# A helical minibinder against a bAvd-like protein

The binder covered a largely helical, hydrophobic face of a bAvd-like domain-containing protein from the Parcubacteria group, with charged residues around its edges.

Target sequence: MKLFPKTSRYTLGTKIDGLIIETAGLLFTASWKKEALKLPHLQKAGAKIDELKFFFRFAWEINVLDSKKYIALSKCVDEIGKMLGGWQHQIEKKNSSGASPEEK

Starting 75-residue binder: QKIEEELFRWLKARFEAFKRKPRRKKAKKGDDADERPISYFERIVELLLSLRQLVRVAREEQEDEEAEEERDEEQ

Folding the sequences together gives this model.
Amino acid sequence: MKLFPKTSRYTLGTKIDGLIIETAGLLFTASWKKEALKLPHLQKAGAKIDELKFFFRFAWEINVLDSKKYIALSKCVDEIGKMLGGWQHQIEKKNSSGASPEEK
Amino acid sequence: QKIEEELFRWLKARFEAFKRKPRRKKAKKGDDADERPISYFERIVELLLSLRQLVRVAREEQEDEEAEEERDEEQ
């Protein structure tokens, strides 16, 4: 059953593109920052990835996105989330050591 | 929308320029995390660009289907 109007599909597509762009921007910004300063940007990137997962699932549930496409997108976004989580954990472990000195 | 497409084109070009630089910084003789072939950043950006491409293809296919259906129904 198709419950998704054309206007809403266009808006959903634009939202998804925006989330990907914002995630990329956060990642490039984090790449320039010192280790301790990367974490807020990576956390925001992770939240954007969670929103992407939600919108892909939503599109699939309302029959705008077929299962084959949903599975491909979901696998890709899940891998991104795993790697972001691993990167954040690595940085948090370093920062949570307390008086750990920050490299320049 | 067109600004977003240009931003992705710029980001892809910048990432490709980043990757073409050879990594000549050898750690001493041991393997450590700093010498991994692909960093978290590089892998995540590659996956993100791939994700964008998948989204773009899926959206274009849906729009083509809708355009054909509208034409058929109007005639």
């Amino acid at each position: 059953m198709k419950l998704f109007p054309k206007t809403s599909r266009y808006t959903l597509g634009t939202k998804i593109d925006g989330l990907i762009i914002e995630t990329a921007g956060l990642l490039f910004t984090a790449s320039w920052k010192k280790e301790a300063l990367k974490l807020p940007h990576l956390q925001k990137a992770g939240a954007k990835i969670d929103e992407l997962k939600f919108f892909f699932r939503f599109a699939w549930e309302i029959n705008v996105l077929d299962s084959k496409k949903y599975i491909a997108l979901s696998k890709c976004v899940d891998e991104i989330g795993k790697m972001l989580g691993g990167w954040q954990h690595q940085i948090e472990k370093k920062n949570s050591s307390g008086a750990s000195p920050e490299e320049k | 929308q067109k600004i977003e497409e240009e931003l992705f084109r710029w980001l892809k070009a910048r990432f490709e320029a980043f990757k073409r630089k050879p990594r000549r910084k050898k750690a001493k003789k041991g393997d450590d995390a700093d010498e991994r072939p692909i960093s978290y950043f590089e892998r995540i950006v590659e996956l993100l660009l791939s994700l964008r491409q998948l989204v773009r293809v899926a959206r274009e296919e849906q729009e083509d289907e809708e355009a054909e259906e509208e034409r058929d129904e109007e005639q």

The binder's second helix ran along the target from Trp87 and Met83, past Ile80 and Ile20, to Lys69. Its first helix covered target Ile21, Ala24 and Phe28. All structures and outcomes here came from computation, not experiment. Each variant was built on, and compared with, the best design up to that point, called the working design.

## 1. Leu11Gln

Leu11Gln was predicted to destabilize the complex. The leucine had rested against target Ala24 and Phe28, whereas glutamine found no steady partner, and binder Val45 also lost Phe28. A polar amide probably suited this greasy patch poorly.

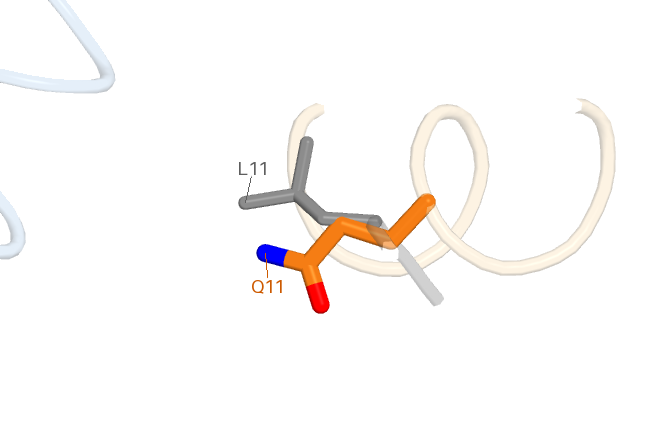
Leu11Gln with the old binder overlaid on the new pose, old side chain gray and new orange; target residues, blue in close-ups, are too distant to appear. Only one of the repeated predictions is pictured each time, with dashes for its possible hydrogen bonds; only those that persist from model to model count as bonds in the text.

## 2. Leu47Tyr

Leu47Tyr made no appreciable difference in silico. The tyrosine kept target Glu79 and Ile80 and exchanged Cys76 for Met83, suggesting room for a larger side chain but no reward for it.

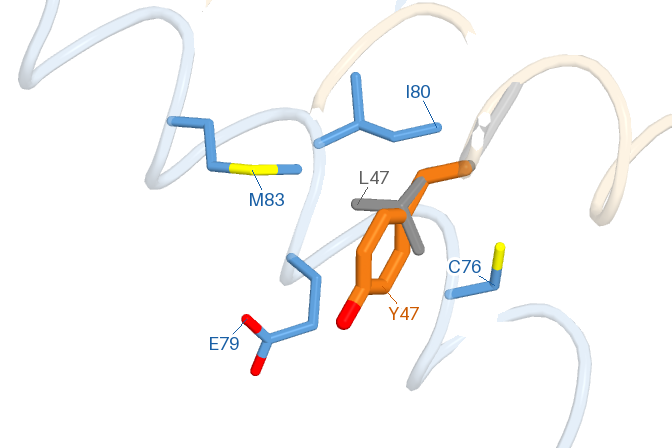
Leu47Tyr with target Cys76, Glu79, Ile80 and Met83.

## 3. Arg43Lys

Arg43Lys left predicted stability unchanged. Both side chains leaned on target Met83, presumably through their aliphatic stems, so arginine stayed.

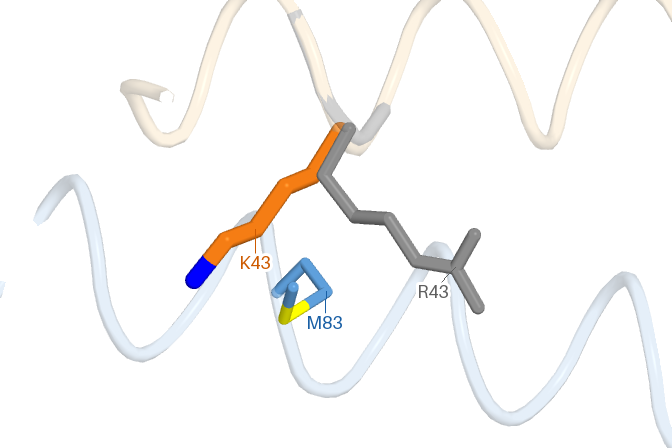
Arg43Lys with target Met83.

## 4. Val45Met

Val45Met outperformed the starting design in silico and became the working design. Valine had touched only target Phe28, but methionine also reached Ala24 and Leu27. Its longer, flexible chain probably filled the hydrophobic patch better, outweighing a lost salt bridge between binder Arg52 and target Asp17.

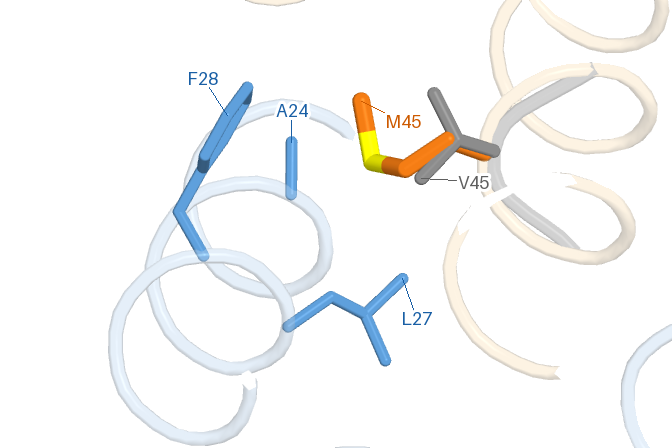
Val45Met with target Ala24, Leu27 and Phe28.

## 5. Phe8Gly and Leu48Tyr

Together, Phe8Gly and Leu48Tyr were predicted to destabilize the complex severely, and the binder could not be placed reliably. Phe8 had covered target Asp17, Ile20 and Ile21, while Leu48 had nestled among target Ile20, Thr23, Ala24 and Ile80. Removing one ring may have left a cavity and adding the other may have caused crowding, but their effects could not be separated.

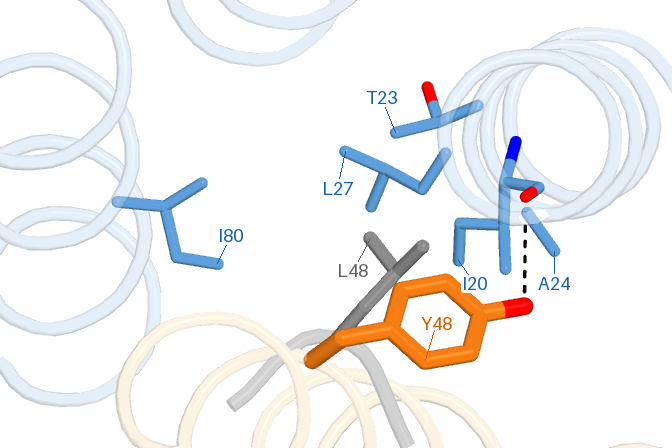
Leu48Tyr with target Ile20, Thr23, Ala24, Leu27 and Ile80.

## 6. Phe8Val

Phe8Val underperformed by a wide margin in silico. Valine held target Ile21 but fell short of Asp17 and Ile20. Binder Phe15 and Met45 also lost target Phe28, while binder Trp10 gained it, suggesting that the large ring had helped seat both helices.

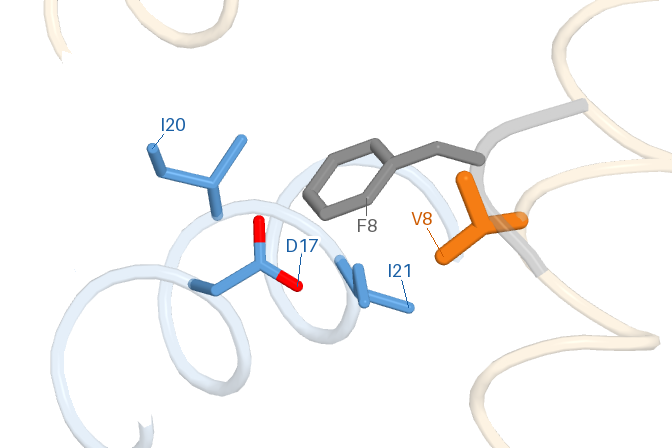
Phe8Val with target Asp17, Ile20 and Ile21.

## 7. Phe8His and Tyr40Lys

Combining Phe8His with Tyr40Lys was predicted to be strongly destabilizing, leaving no trustworthy binding pose. Histidine put a more polar ring where phenylalanine had met target Ile20 and Ile21. Lysine replaced a ring that had lain across target Met83, Gly86, Trp87 and Gln90. Either change could have been responsible.

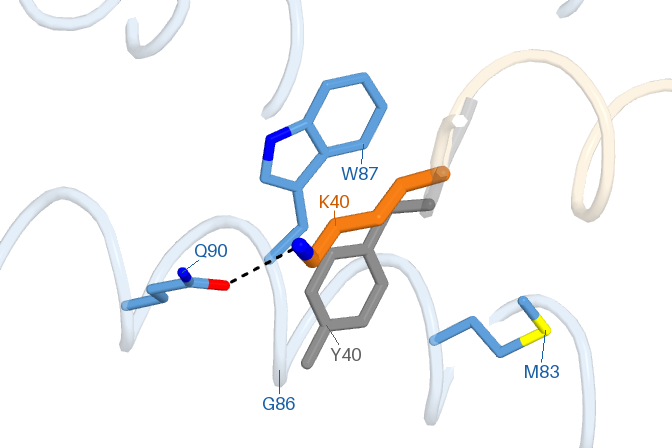
Tyr40Lys with target Met83, Gly86, Trp87 and Gln90.

## 8. Leu7Ile and Leu47Gln

The variant carrying Leu7Ile and Leu47Gln outperformed the working design in silico, and both mutations were carried forward. Isoleucine kept the contact with target Ile21, while glutamine retained Ile80 and traded Glu79 for Met83. These modest shifts did not explain the gain, and neither mutation was tested alone.

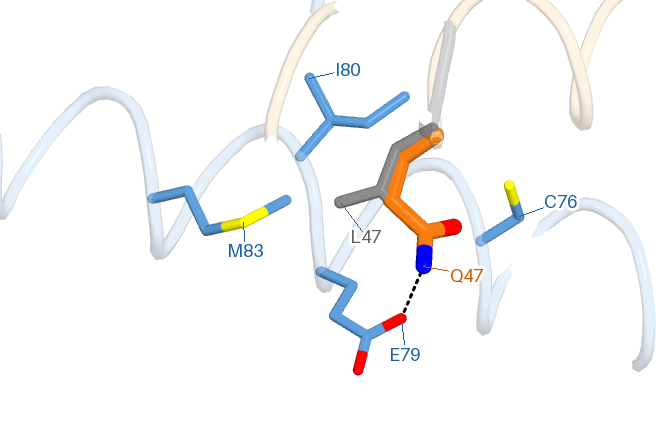
Leu47Gln with target Cys76, Glu79, Ile80 and Met83.

## 9. Ile44Val and Ala58Tyr

Ile44Val with Ala58Tyr was neutral in silico. The shorter valine kept target Leu27, Met83 and Leu84 but lost Trp87, while tyrosine added target Leu73 to the existing Lys69 contact. A loss and a gain may have cancelled, or both may have mattered little.

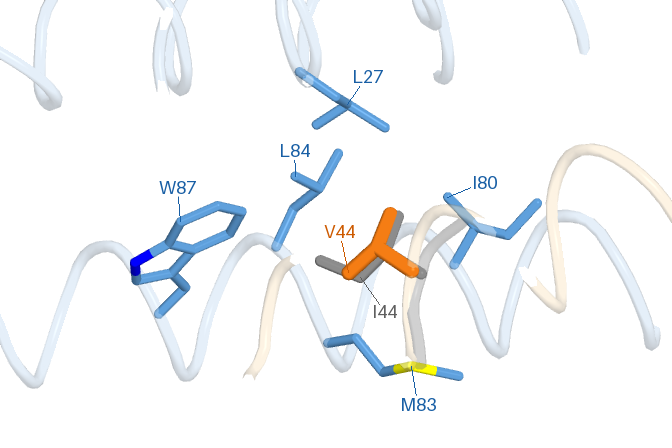
Ile44Val with target Leu27, Ile80, Met83, Leu84 and Trp87.

## 10. Gln47Val and Leu48Phe

Predicted stability fell with Gln47Val and Leu48Phe. Valine added target Cys76 and Glu79, and phenylalanine kept all of leucine's partners. However, binder Met45 lost target Ala24, and binder Leu51 lost target Ile80. The bulkier ring may have displaced its neighbors, though the valine could also have contributed.

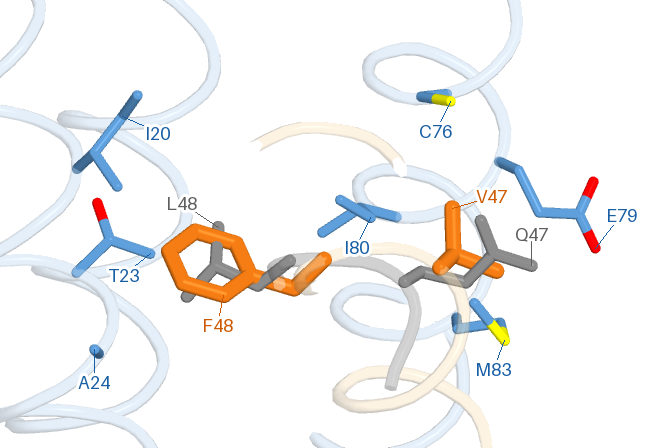
Leu48Phe and Gln47Val with target Ile20, Thr23, Ala24, Cys76, Glu79, Ile80 and Met83.

## 11. Pro37Ser

Pro37Ser was predicted to stabilize the complex and joined the working design. Proline, near the start of the second helix, had made no lasting target contact. Serine hydrogen-bonded to target Glu35 and Trp87 and touched Lys38, while binder Ala33 gained target Glu35 and Lys94. A small hydroxyl-bearing residue, perhaps helped by a freer backbone, apparently anchored this end against the polar rim.

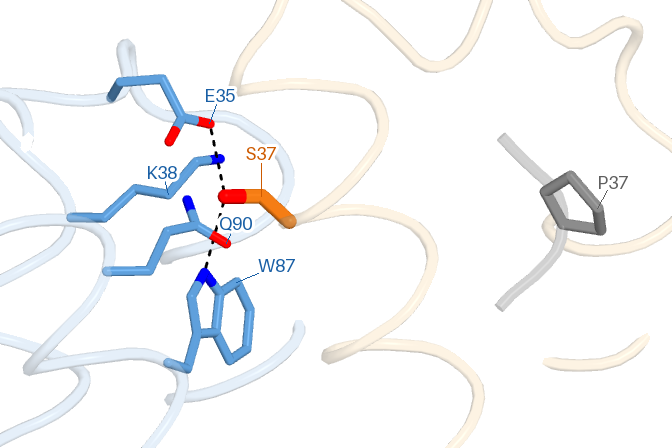
Pro37Ser with target Glu35, Lys38, Trp87 and Gln90, the old binder overlaid on the new pose.

## 12. Arg59Lys

With Arg59Lys, the modelled complex was about as stable as before. Lysine kept the salt bridge to target Asp17 but gave up arginine's hydrogen bond to the backbone of target Gly13, which therefore seemed dispensable.

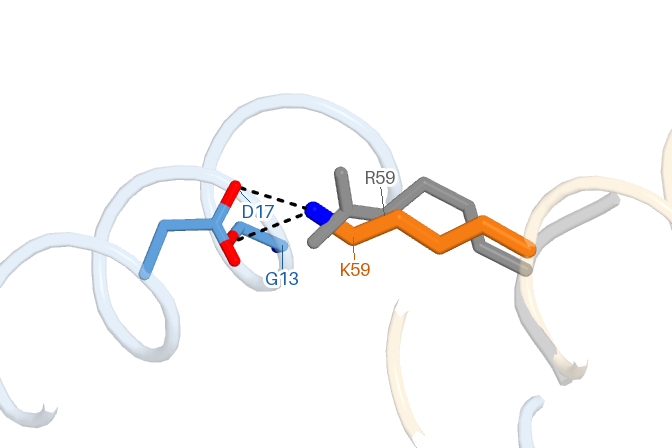
Arg59Lys with target Gly13 and Asp17.

## 13. Tyr40Met and Gln62Leu

Tyr40Met plus Gln62Leu performed on a par with the working design in silico. Methionine preserved contact with target Met83 and Trp87 but lost Gly86. Glutamine had only grazed target Val64, and leucine merely brushed it and Arg9.

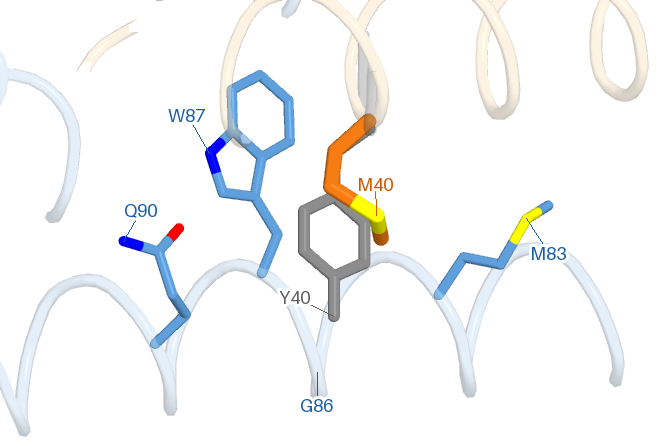
Tyr40Met, from the double variant, with target Met83, Gly86, Trp87 and Gln90.

## 14. Tyr40Met

On its own, Tyr40Met had no clear predicted effect. Methionine again lay against target Met83 and Trp87, suggesting that a flexible hydrophobic chain could stand in for the ring.

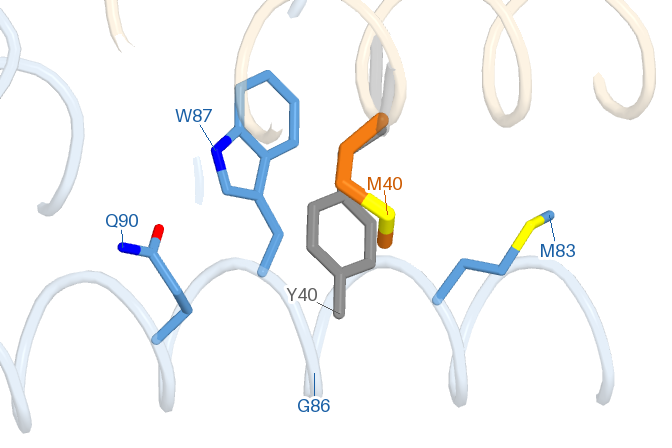
Tyr40Met with target Met83, Gly86, Trp87 and Gln90.

## 15. Gln62Leu

Gln62Leu alone was computed to neither stabilize nor destabilize the complex. Leucine again skimmed target Arg9 and Val64, probably burying too little surface to matter. Glutamine remained.

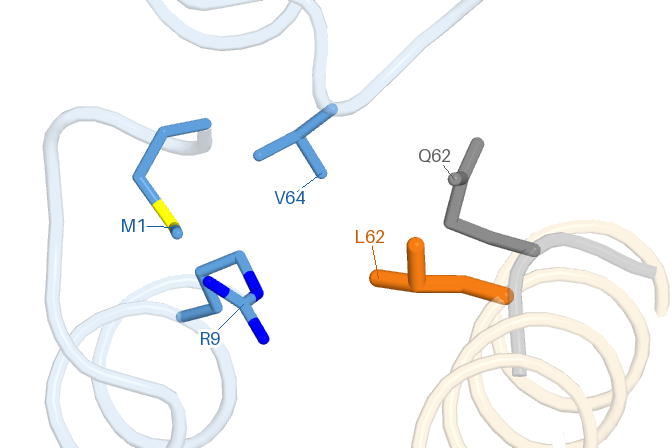
Gln62Leu with target Met1, Arg9 and Val64.

## 16. Phe41Arg

A large predicted destabilization followed Phe41Arg. Phenylalanine had sat among target Leu27, Phe28, Ser31 and Trp87. Arginine hydrogen-bonded to Ser31 and still touched Trp87, but lost Leu27 and Phe28, and binder Leu11 slipped off target Ile21 and Ala24. The new bond apparently could not repay the cost of putting a charge in this hydrophobic site.

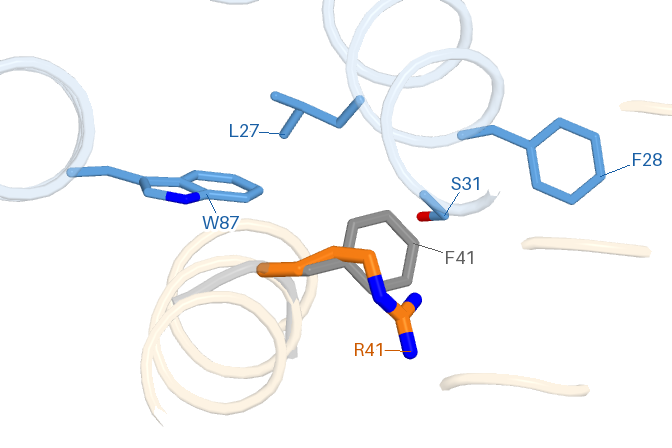
Phe41Arg with target Leu27, Phe28, Ser31 and Trp87.

## 17. Glu4Ala

Glu4Ala roughly matched the working design in silico. Glutamate had lain against target Asp17, which alanine scarcely reached. Removing an acid beside another acid might have relieved repulsion, but no benefit emerged.

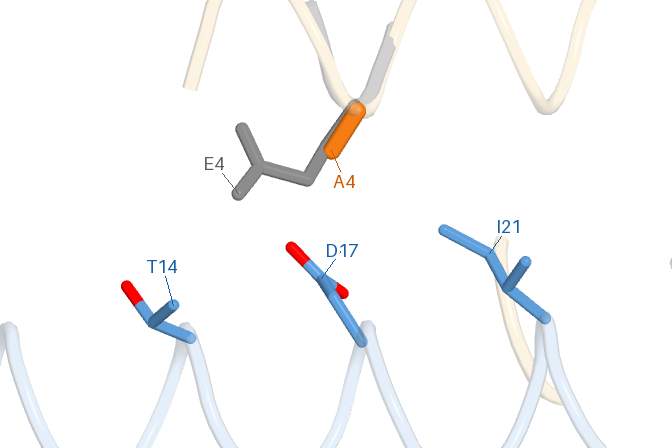
Glu4Ala with target Thr14, Asp17 and Ile21.

## 18. Glu66Asp

Glu66Asp left predicted stability essentially where it was. The shorter aspartate maintained the salt bridge to target Arg9 and also touched Lys6, so either acid seemed adequate.

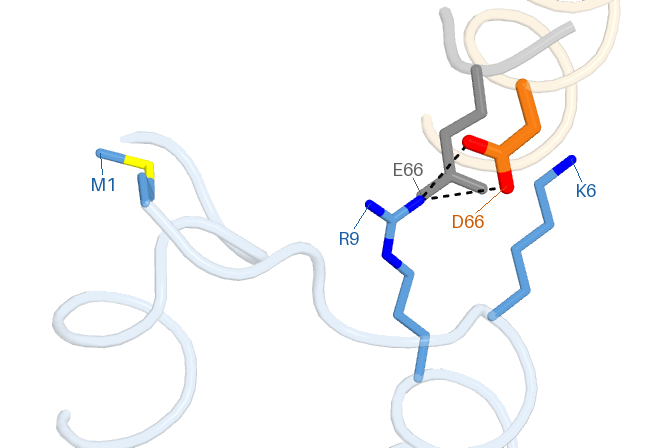
Glu66Asp with target Met1, Lys6 and Arg9.

## What the predictions favor

The best design was variant 11, carrying Leu7Ile, Pro37Ser, Val45Met and Leu47Gln. It far outperformed the starting design in silico, with a confidently predicted interface.

Final sequence: QKIEEEIFRWLKARFEAFKRKPRRKKAKKGDDADERSISYFERIMEQLLSLRQLVRVAREEQEDEEAEEERDEEQ

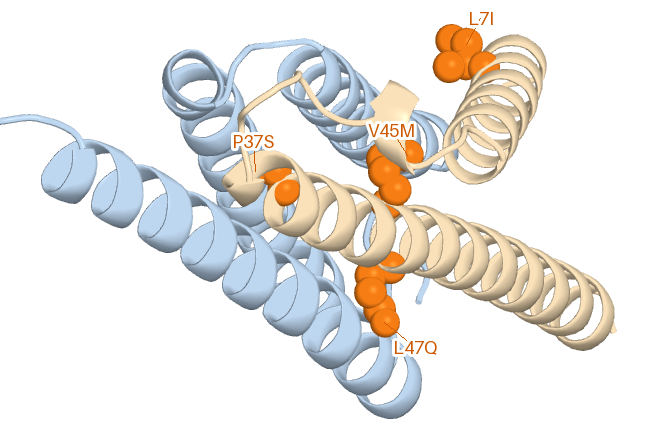
The final complex, with the target pale blue, the binder pale orange and side chains that differ from the start as orange spheres.

The predictions favored a hydrophobic core edged by polar contacts. On the binder, that meant phenylalanine at 8 over target Ile20 and Ile21, leucine at 11 and the longer methionine at 45 against target Ala24 and Phe28, and phenylalanine at 41 among target Leu27, Phe28 and Trp87. Binder Ile44, Leu48, Leu51 and Val55 continued this stripe, although the last two were never varied. At the rim, serine was preferred to proline at 37, beside target Glu35 and Trp87.

Other binder positions were more forgiving. Tyrosine or methionine served at 40, either basic residue at 43 and 59, and either acid at 66, while changes at 4 and 62 achieved little. The changes to avoid were shrinking Phe8 and placing polar or charged side chains at 11 or 41. Aromatic residues at 48 also looked unfavorable, though they were only tried alongside other mutations.